# Mutations in a minibinder modelled against a Parcubacteria chorismate mutase domain

The target is a chorismate mutase domain-containing protein from the Parcubacteria group.

Target sequence: MKTGKLNNLREKIDLLDAELLHVLAKRFAHVRDIRTIKKELGLAPLDTTRWQKVLETRLAEAEKLGLSPIFVKKMLELIHERSIEIEGH

Starting binder sequence: SRKERIEARIDRLEDKLEKVDKEIDELFKKAREDNSEETRKKIERALKKFARINMIVDKLFDELDELNN

Here is the predicted structure of the unmutated complex.
Amino acid sequence: MKTGKLNNLREKIDLLDAELLHVLAKRFAHVRDIRTIKKELGLAPLDTTRWQKVLETRLAEAEKLGLSPIFVKKMLELIHERSIEIEGH
Amino acid sequence: SRKERIEARIDRLEDKLEKVDKEIDELFKKAREDNSEETRKKIERALKKFARINMIVDKLFDELDELNN
């Protein structure tokens, strides 16, 4: 009985992980679209003011969800680094 | 022009990605209620379709970048 419950919970986590990865893939696809627009307008990839505001907002939301702010900040920084790579080259 | 043809193809493929994404969202909703093997296989197949189309779009954007120097 407990083995079956453990397997069921693992399947739920597997499903959530698949959904999370798909959301990230979609997000980076939108960053690619933004890159093209920025190049046509002559805009730089990095907007430090925008990034700081986004970070502050997302950390406040993470707190409401009961997520570790240290973890969420590291996660958002990794996503941001990848987005800059996509936009810059 | 070549640029216009590439842009038109990107538009068509991104419309297809949107449709596949909506299918993926519905499959995830179904899996929350009934996470059957059949549903998981449909999810896997839909995710692979999204990835294949998205890779083509990536290549087309690279071609646009080459034209714009």

All structures and outcomes described here are computed predictions, and binding has not been measured.

## Helix 2 and the aromatic contacts

The first mutant, V57Y/D62Q, alters two residues in helix 2 of the binder: V57, which rests against target R32, and D62, which has no stable partner. It is strongly disfavored relative to the starting design, which remains the current lead. The model cannot place the mutant reliably. Tyrosine may be too bulky beside the target arginine, although D62Q could also contribute.

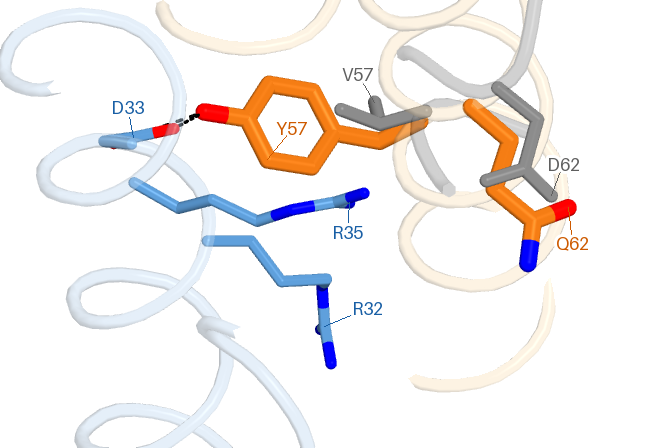
V57Y/D62Q beside target R32, D33 and R35, with old side chains in gray, new ones in orange and target residues in blue. Dashes in these pictures mark polar contacts in a single prediction; a bond that most other predictions lack is treated as absent in the text.

In N35D/F61W, the binder's loop residue N35 grazes target E11, while F61 lies across target R32, D33 and T36. The pair comes out behind in the prediction, with no dependable binding mode. An aspartate near E11 could be repelled, and the larger tryptophan could be hard to accommodate.

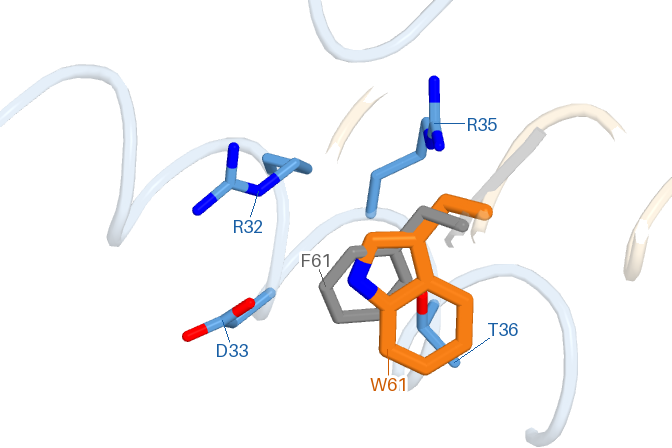
F61W with target R32, D33, R35 and T36.

F50L/V57D replaces the binder ring that covers target H22 and K26, together with the valine against target R32. The calculation heavily disfavors it, and the binder's position becomes uncertain. Aspartate might have paired with the arginine, but the result suggests that nonpolar surface is more useful at one or both sites.

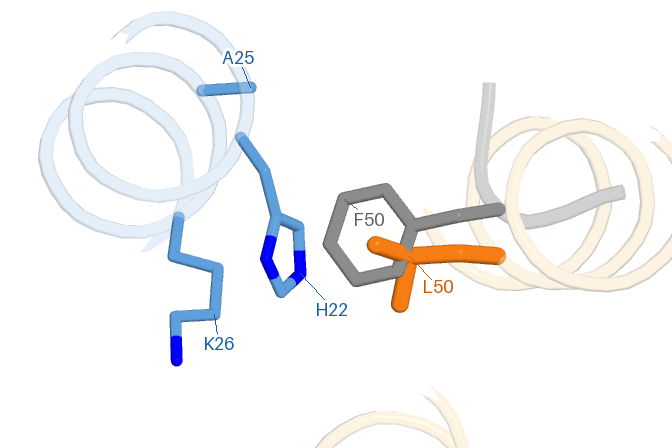
F50L with target H22, A25 and K26.

M55Q/F61L changes binder M55, which makes no lasting contact, and the phenylalanine spanning target R32, D33 and T36. The prediction is essentially unchanged, so the lead is retained. Q55 has no partner either, and L61 touches only target R32. Binder D65 loses its salt bridge to target R35, while binder E7 is no longer near the like charge of target E40. An aromatic ring appears dispensable at position 61.

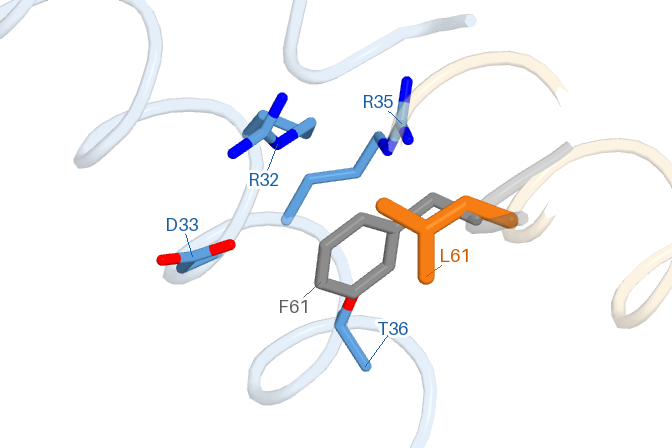
F61L with target R32, D33, R35 and T36.

D25K/F61Y varies the same phenylalanine along with binder D25, which brushes target K26. This mutant finishes level with the current lead and is not kept. Y61 retains the packing on target R32 and T36 and hydrogen-bonds to D33, whereas K25 brings a positive charge near target K26. The effects may cancel, or both may be small.

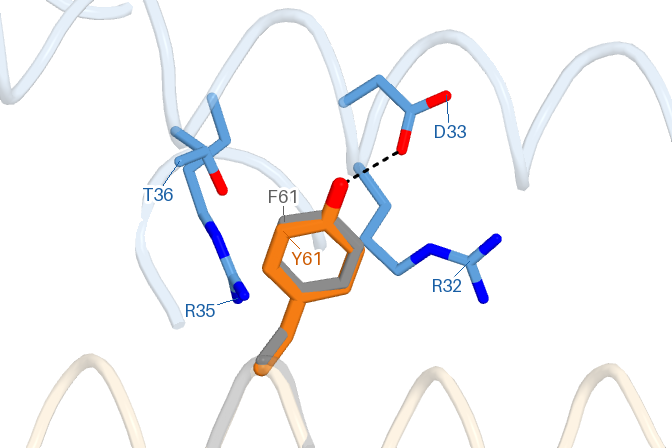
F61Y with target R32, D33, R35 and T36.

F28K/D62W removes the helix 1 ring that sits on target L15, A18 and E19, and also replaces the binder's unpartnered D62. It is predicted to destabilize the complex severely, and no reliable arrangement emerges. Lysine is probably a poor cover for the nonpolar L15 and A18, even with E19 nearby, but the tryptophan may share responsibility.

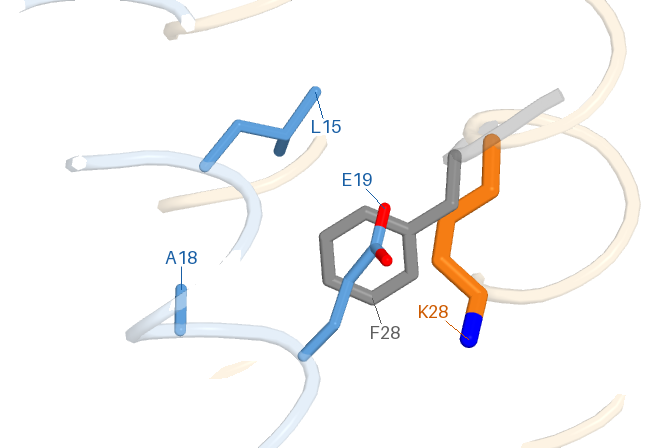
F28K with target L15, A18 and E19.

## Target D33, H22 and the L15 patch

In E14N/I24L, binder E14 lies near the similarly charged target D33, and I24 leans on target H22. The calculation shows no clear preference, and the lead stands. N14 exchanges the charge repulsion for a hydrogen bond to D33, and L24 keeps the histidine contact. The seemingly better chemistry at position 14 brings no evident gain in this pairing.

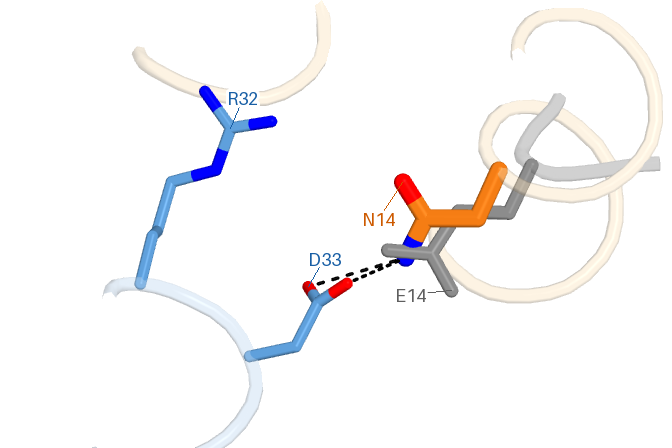
E14N with target R32 and D33.

A31G/N35L alters binder A31, which contacts target L15, and N35, at the fringe of target E11. The mutant comes out ahead and becomes the current lead. G31 now only skims L15, and L35 remains marginal to E11. Elsewhere, binder F28 extends its contact to target H22, and binder E7 is no longer close to target E40. Removing the alanine methyl group may let helix 1 settle differently, but neither mutation is tested alone.

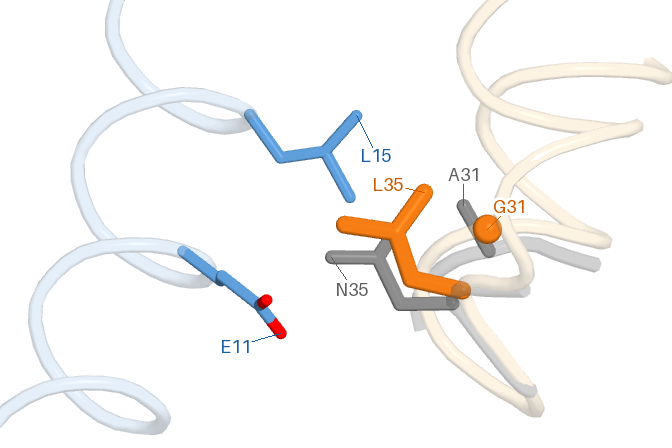
A31G/N35L with target E11 and L15.

I43L/F50W follows in helix 2, where binder I43 makes glancing contact with target L15 and F50 covers target H22 and K26. It is predicted to stabilize the complex, and both mutations are carried forward. L43 stays peripheral, while W50 reaches target A25 as well as H22 and K26. Binder F61 also picks up packing against target D33. The broader indole surface is a plausible source of the gain, though a contribution from L43 cannot be excluded.

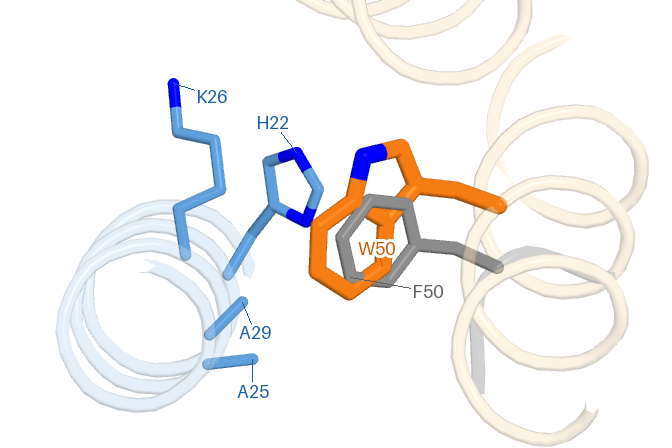
F50W with target H22, A25, K26 and A29.

L43F/D58E enlarges the binder leucine at the edge of target L15 and lengthens D58, which both packs against target R32 and forms a salt bridge with it. This mutant falls far behind the current lead. F43 gains contact with target L15 and A18, but E58 keeps only the packing and loses the bridge. Binder F28 leaves target A18 and H22 for L16, binder R32 loses its bridge to target E19, and binder D25 approaches that same acid. Binder L35 does close in on target E11. The new ring may displace F28, so that added local contact comes at the expense of established interactions.

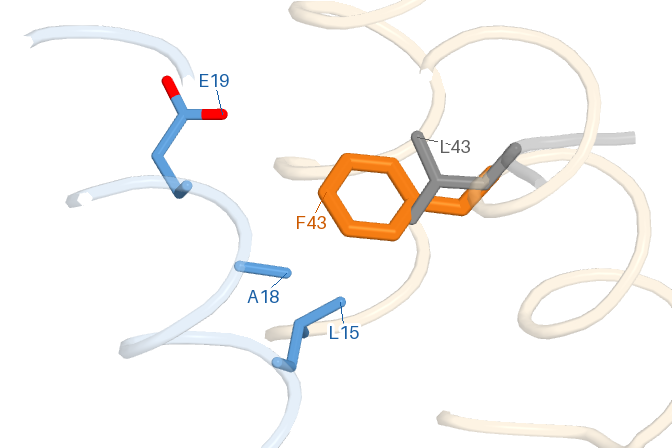
L43F with target L15, A18 and E19.

## Charged and polar positions along the interface

E7R/R32E reverses two binder charges: E7, which in the current lead is again near target E40, and R32, which pairs with target E19. The net predicted effect is negligible, and neither mutation is adopted. R7 forms a salt bridge with E40, while E32 gives up the E19 bridge and merely grazes target L15. One ion pair may simply compensate for the other.

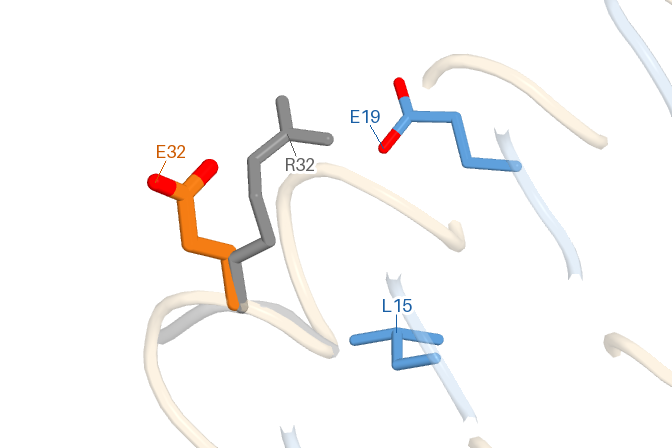
R32E with target L15 and E19.

D21H/I24N changes two neighbors on helix 1. Binder D21 hydrogen-bonds to target H22 and makes both packing and ionic contact with K26, and I24 rests on H22. The calculation disfavors this mutant by a wide margin and finds no trustworthy placement for it. Losing the acidic anchor and the adjacent nonpolar contact together probably leaves this region poorly matched.

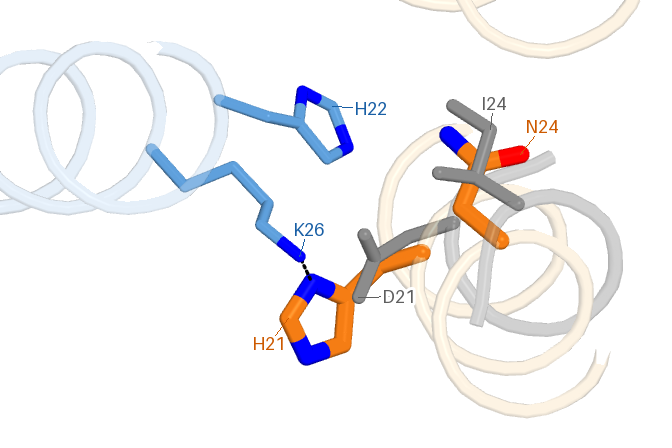
D21H/I24N with target H22 and K26.

E7R/R40K revisits the binder glutamate near target E40, this time with binder R40, which only just reaches target E11. The combination is favored by the calculation and takes over as the current lead. R7 forms a salt bridge with E40, and K40 forms one with E11. Positive side chains thus meet acids at both ends of the target surface. Binder R32 is preserved here, which may explain the difference from E7R/R32E, although R40K could itself supply the gain.

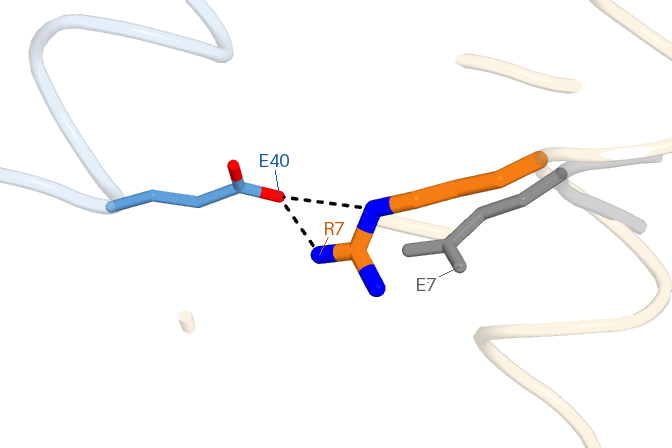
E7R with target E40.

## Helix 2 opposite target R32

N54R/V57G alters two binder residues that engage target R32, N54 through a hydrogen bond and V57 through packing. It is predicted to destabilize the complex. R54 instead contacts target A29 and forms a salt bridge with D33, and G57 has no persistent contact. Binder F61 also loses its contact with target R32, while D65 gains one with T36. The new bridge apparently cannot repay the loss of support around the target arginine, and glycine may also weaken the helix.

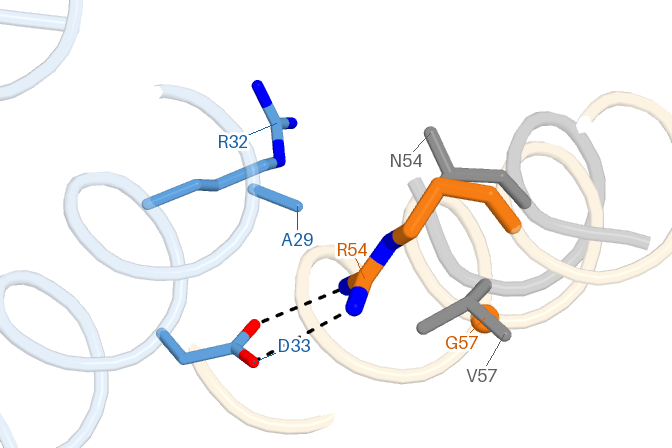
N54R/V57G with target A29, R32 and D33.

F61Q/N68L replaces the binder ring over target R32, D33 and T36, along with N68, a terminal loop residue with no regular partner. The outcome is about even, leaving the lead in place. Q61 hydrogen-bonds to target R32 and D33 while still lying against R32, and L68 touches target E40. Binder L64 and D65 gain contact with target T36, but D65 loses its bridge to K39. Polar interactions seem able to substitute for aromatic packing at position 61, at least in this combination.

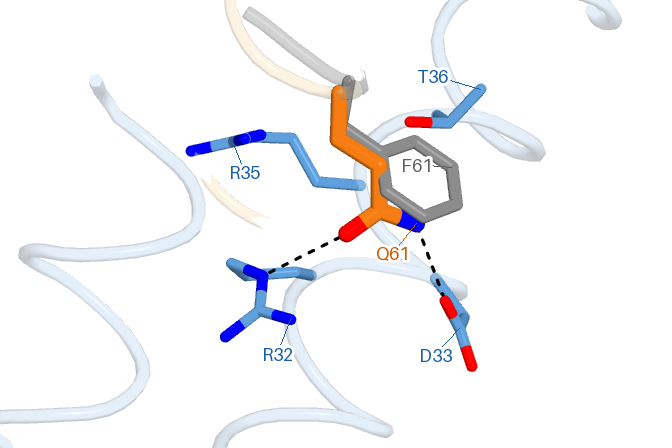
F61Q with target R32, D33, R35 and T36.

## Contacts with target H22, K26 and their surroundings

D21E/D62N lengthens the binder aspartate that engages target H22 and K26, and neutralizes D62, which in the current lead forms a salt bridge with target R35. The mutant comes out behind. E21 still lies against K26 but makes neither the salt bridge nor the hydrogen bond to H22, and N62 holds R35 only by a hydrogen bond. Position 21 seems to depend on side-chain length as well as charge, though the weakened pairing at 62 may also matter.

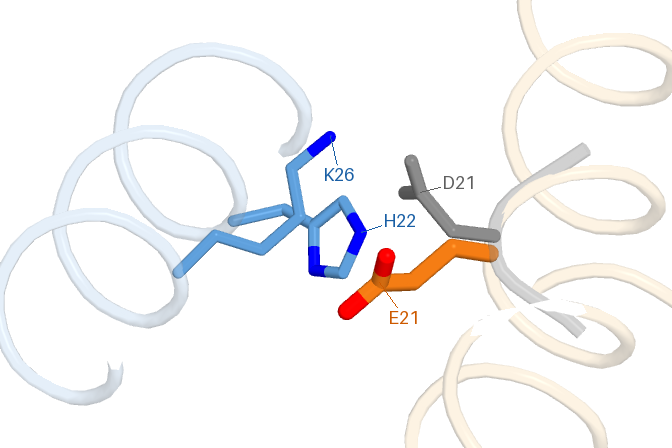
D21E with target H22 and K26.

F28S/F61L shrinks two binder phenylalanines: F28, now spanning target L15, A18, E19 and H22, and F61, over target R32, D33 and T36. A large destabilization is predicted. S28 touches only E19, L61 keeps R32 and T36, and binder V57 loses contact with target R32. Because F61L is tolerated in an earlier background, the uncovered patch beneath position 28 is the likelier cause.

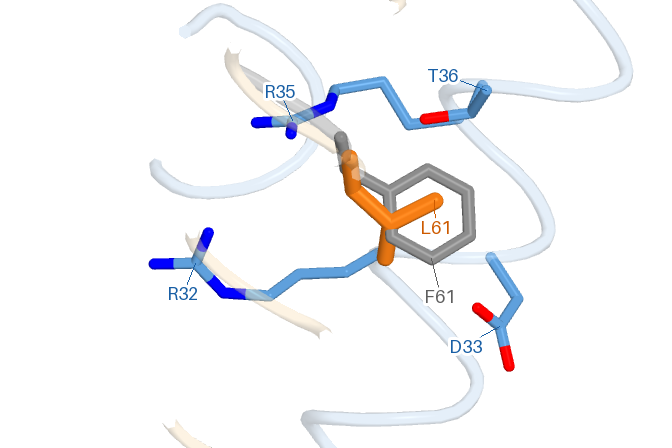
F61L with target R32, D33, R35 and T36.

R7K/D21N changes the binder arginine paired with target E40 and the aspartate that engages target H22 and K26. The calculation disfavors it. K7 maintains the E40 bridge, and N21 keeps both the hydrogen bond to H22 and the packing on K26. The ionic interaction with K26 disappears, which points to the charge of D21 as the probable missing element.

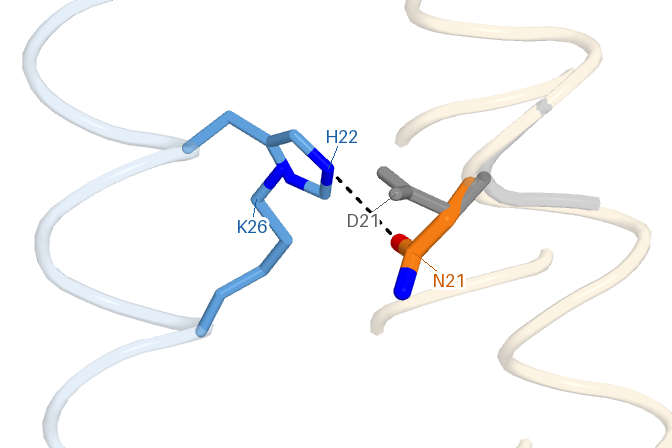
D21N with target H22 and K26.

I24Y/L43R substitutes the binder isoleucine on target H22 and the leucine bordering target L15. It comes out well behind the current lead, without a reliably defined complex. Tyrosine may crowd the histidine, and arginine may suit the nonpolar patch poorly, but there are no dependable contacts to distinguish these explanations.

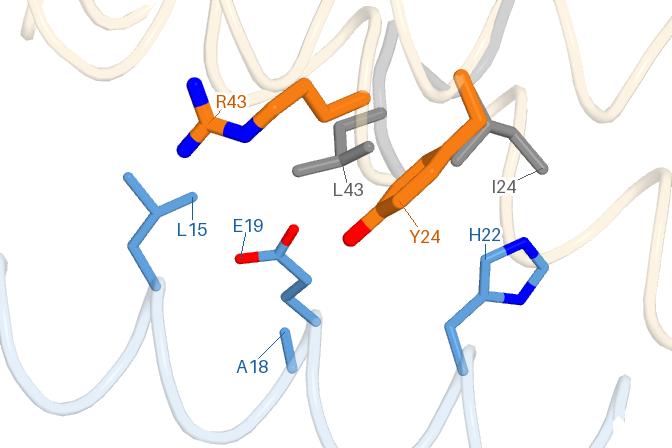
I24Y/L43R with target L15, A18, E19 and H22.

## The resulting interface

The best design overall is E7R/A31G/N35L/R40K/I43L/F50W. The prediction places it far ahead of the starting binder and models its interface with confidence.

Final binder sequence: SRKERIRARIDRLEDKLEKVDKEIDELFKKGREDLSEETKKKLERALKKWARINMIVDKLFDELDELNN

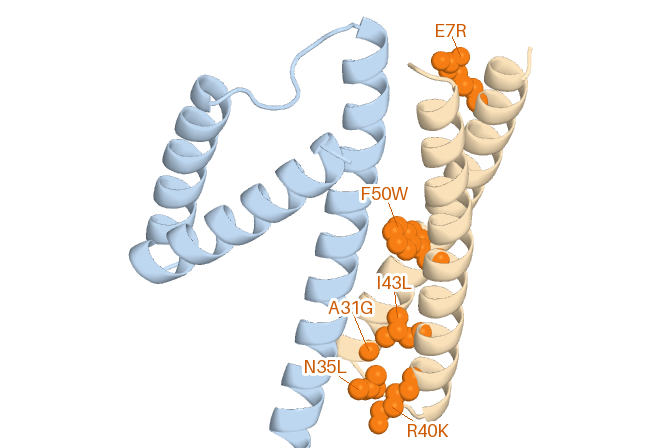
The final complex, with the target in pale blue, the binder in pale orange and side chains that differ from the start shown as orange spheres.

The predictions favor broad nonpolar coverage of the target surface from L15 to K26. Binder F28 covers target L15, A18, E19 and H22, and W50 covers H22, A25 and K26, with I24 and L47 also resting on the histidine. Aromatic residues suit positions 28 and 50, while a medium aliphatic side chain, isoleucine or leucine, suits 24 and 43. Glycine at 31 and leucine at 35 are favored as a pair.

Around this core, the calculation prefers a short acid at binder position 21, where aspartate engages both target H22 and K26. Target R32 is best served by binder N54, V57 and D58, which supply a hydrogen bond, compact packing and a salt bridge. Binder R7, R32 and K40 complement target E40, E19 and E11, respectively, while binder D62 and D65 meet the basic patch of target R35 and K39. Position 61 is more permissive, with leucine, tyrosine and glutamine each appearing in a mutant that matches its lead.

Since all mutations are made in pairs, individual assignments remain inferences. With that limit, the predictions argue against shrinking or charging the aromatic core, enlarging positions 24 or 43, replacing V57 with a bulky, acidic or glycine residue, and lengthening or neutralizing the aspartates that form salt bridges.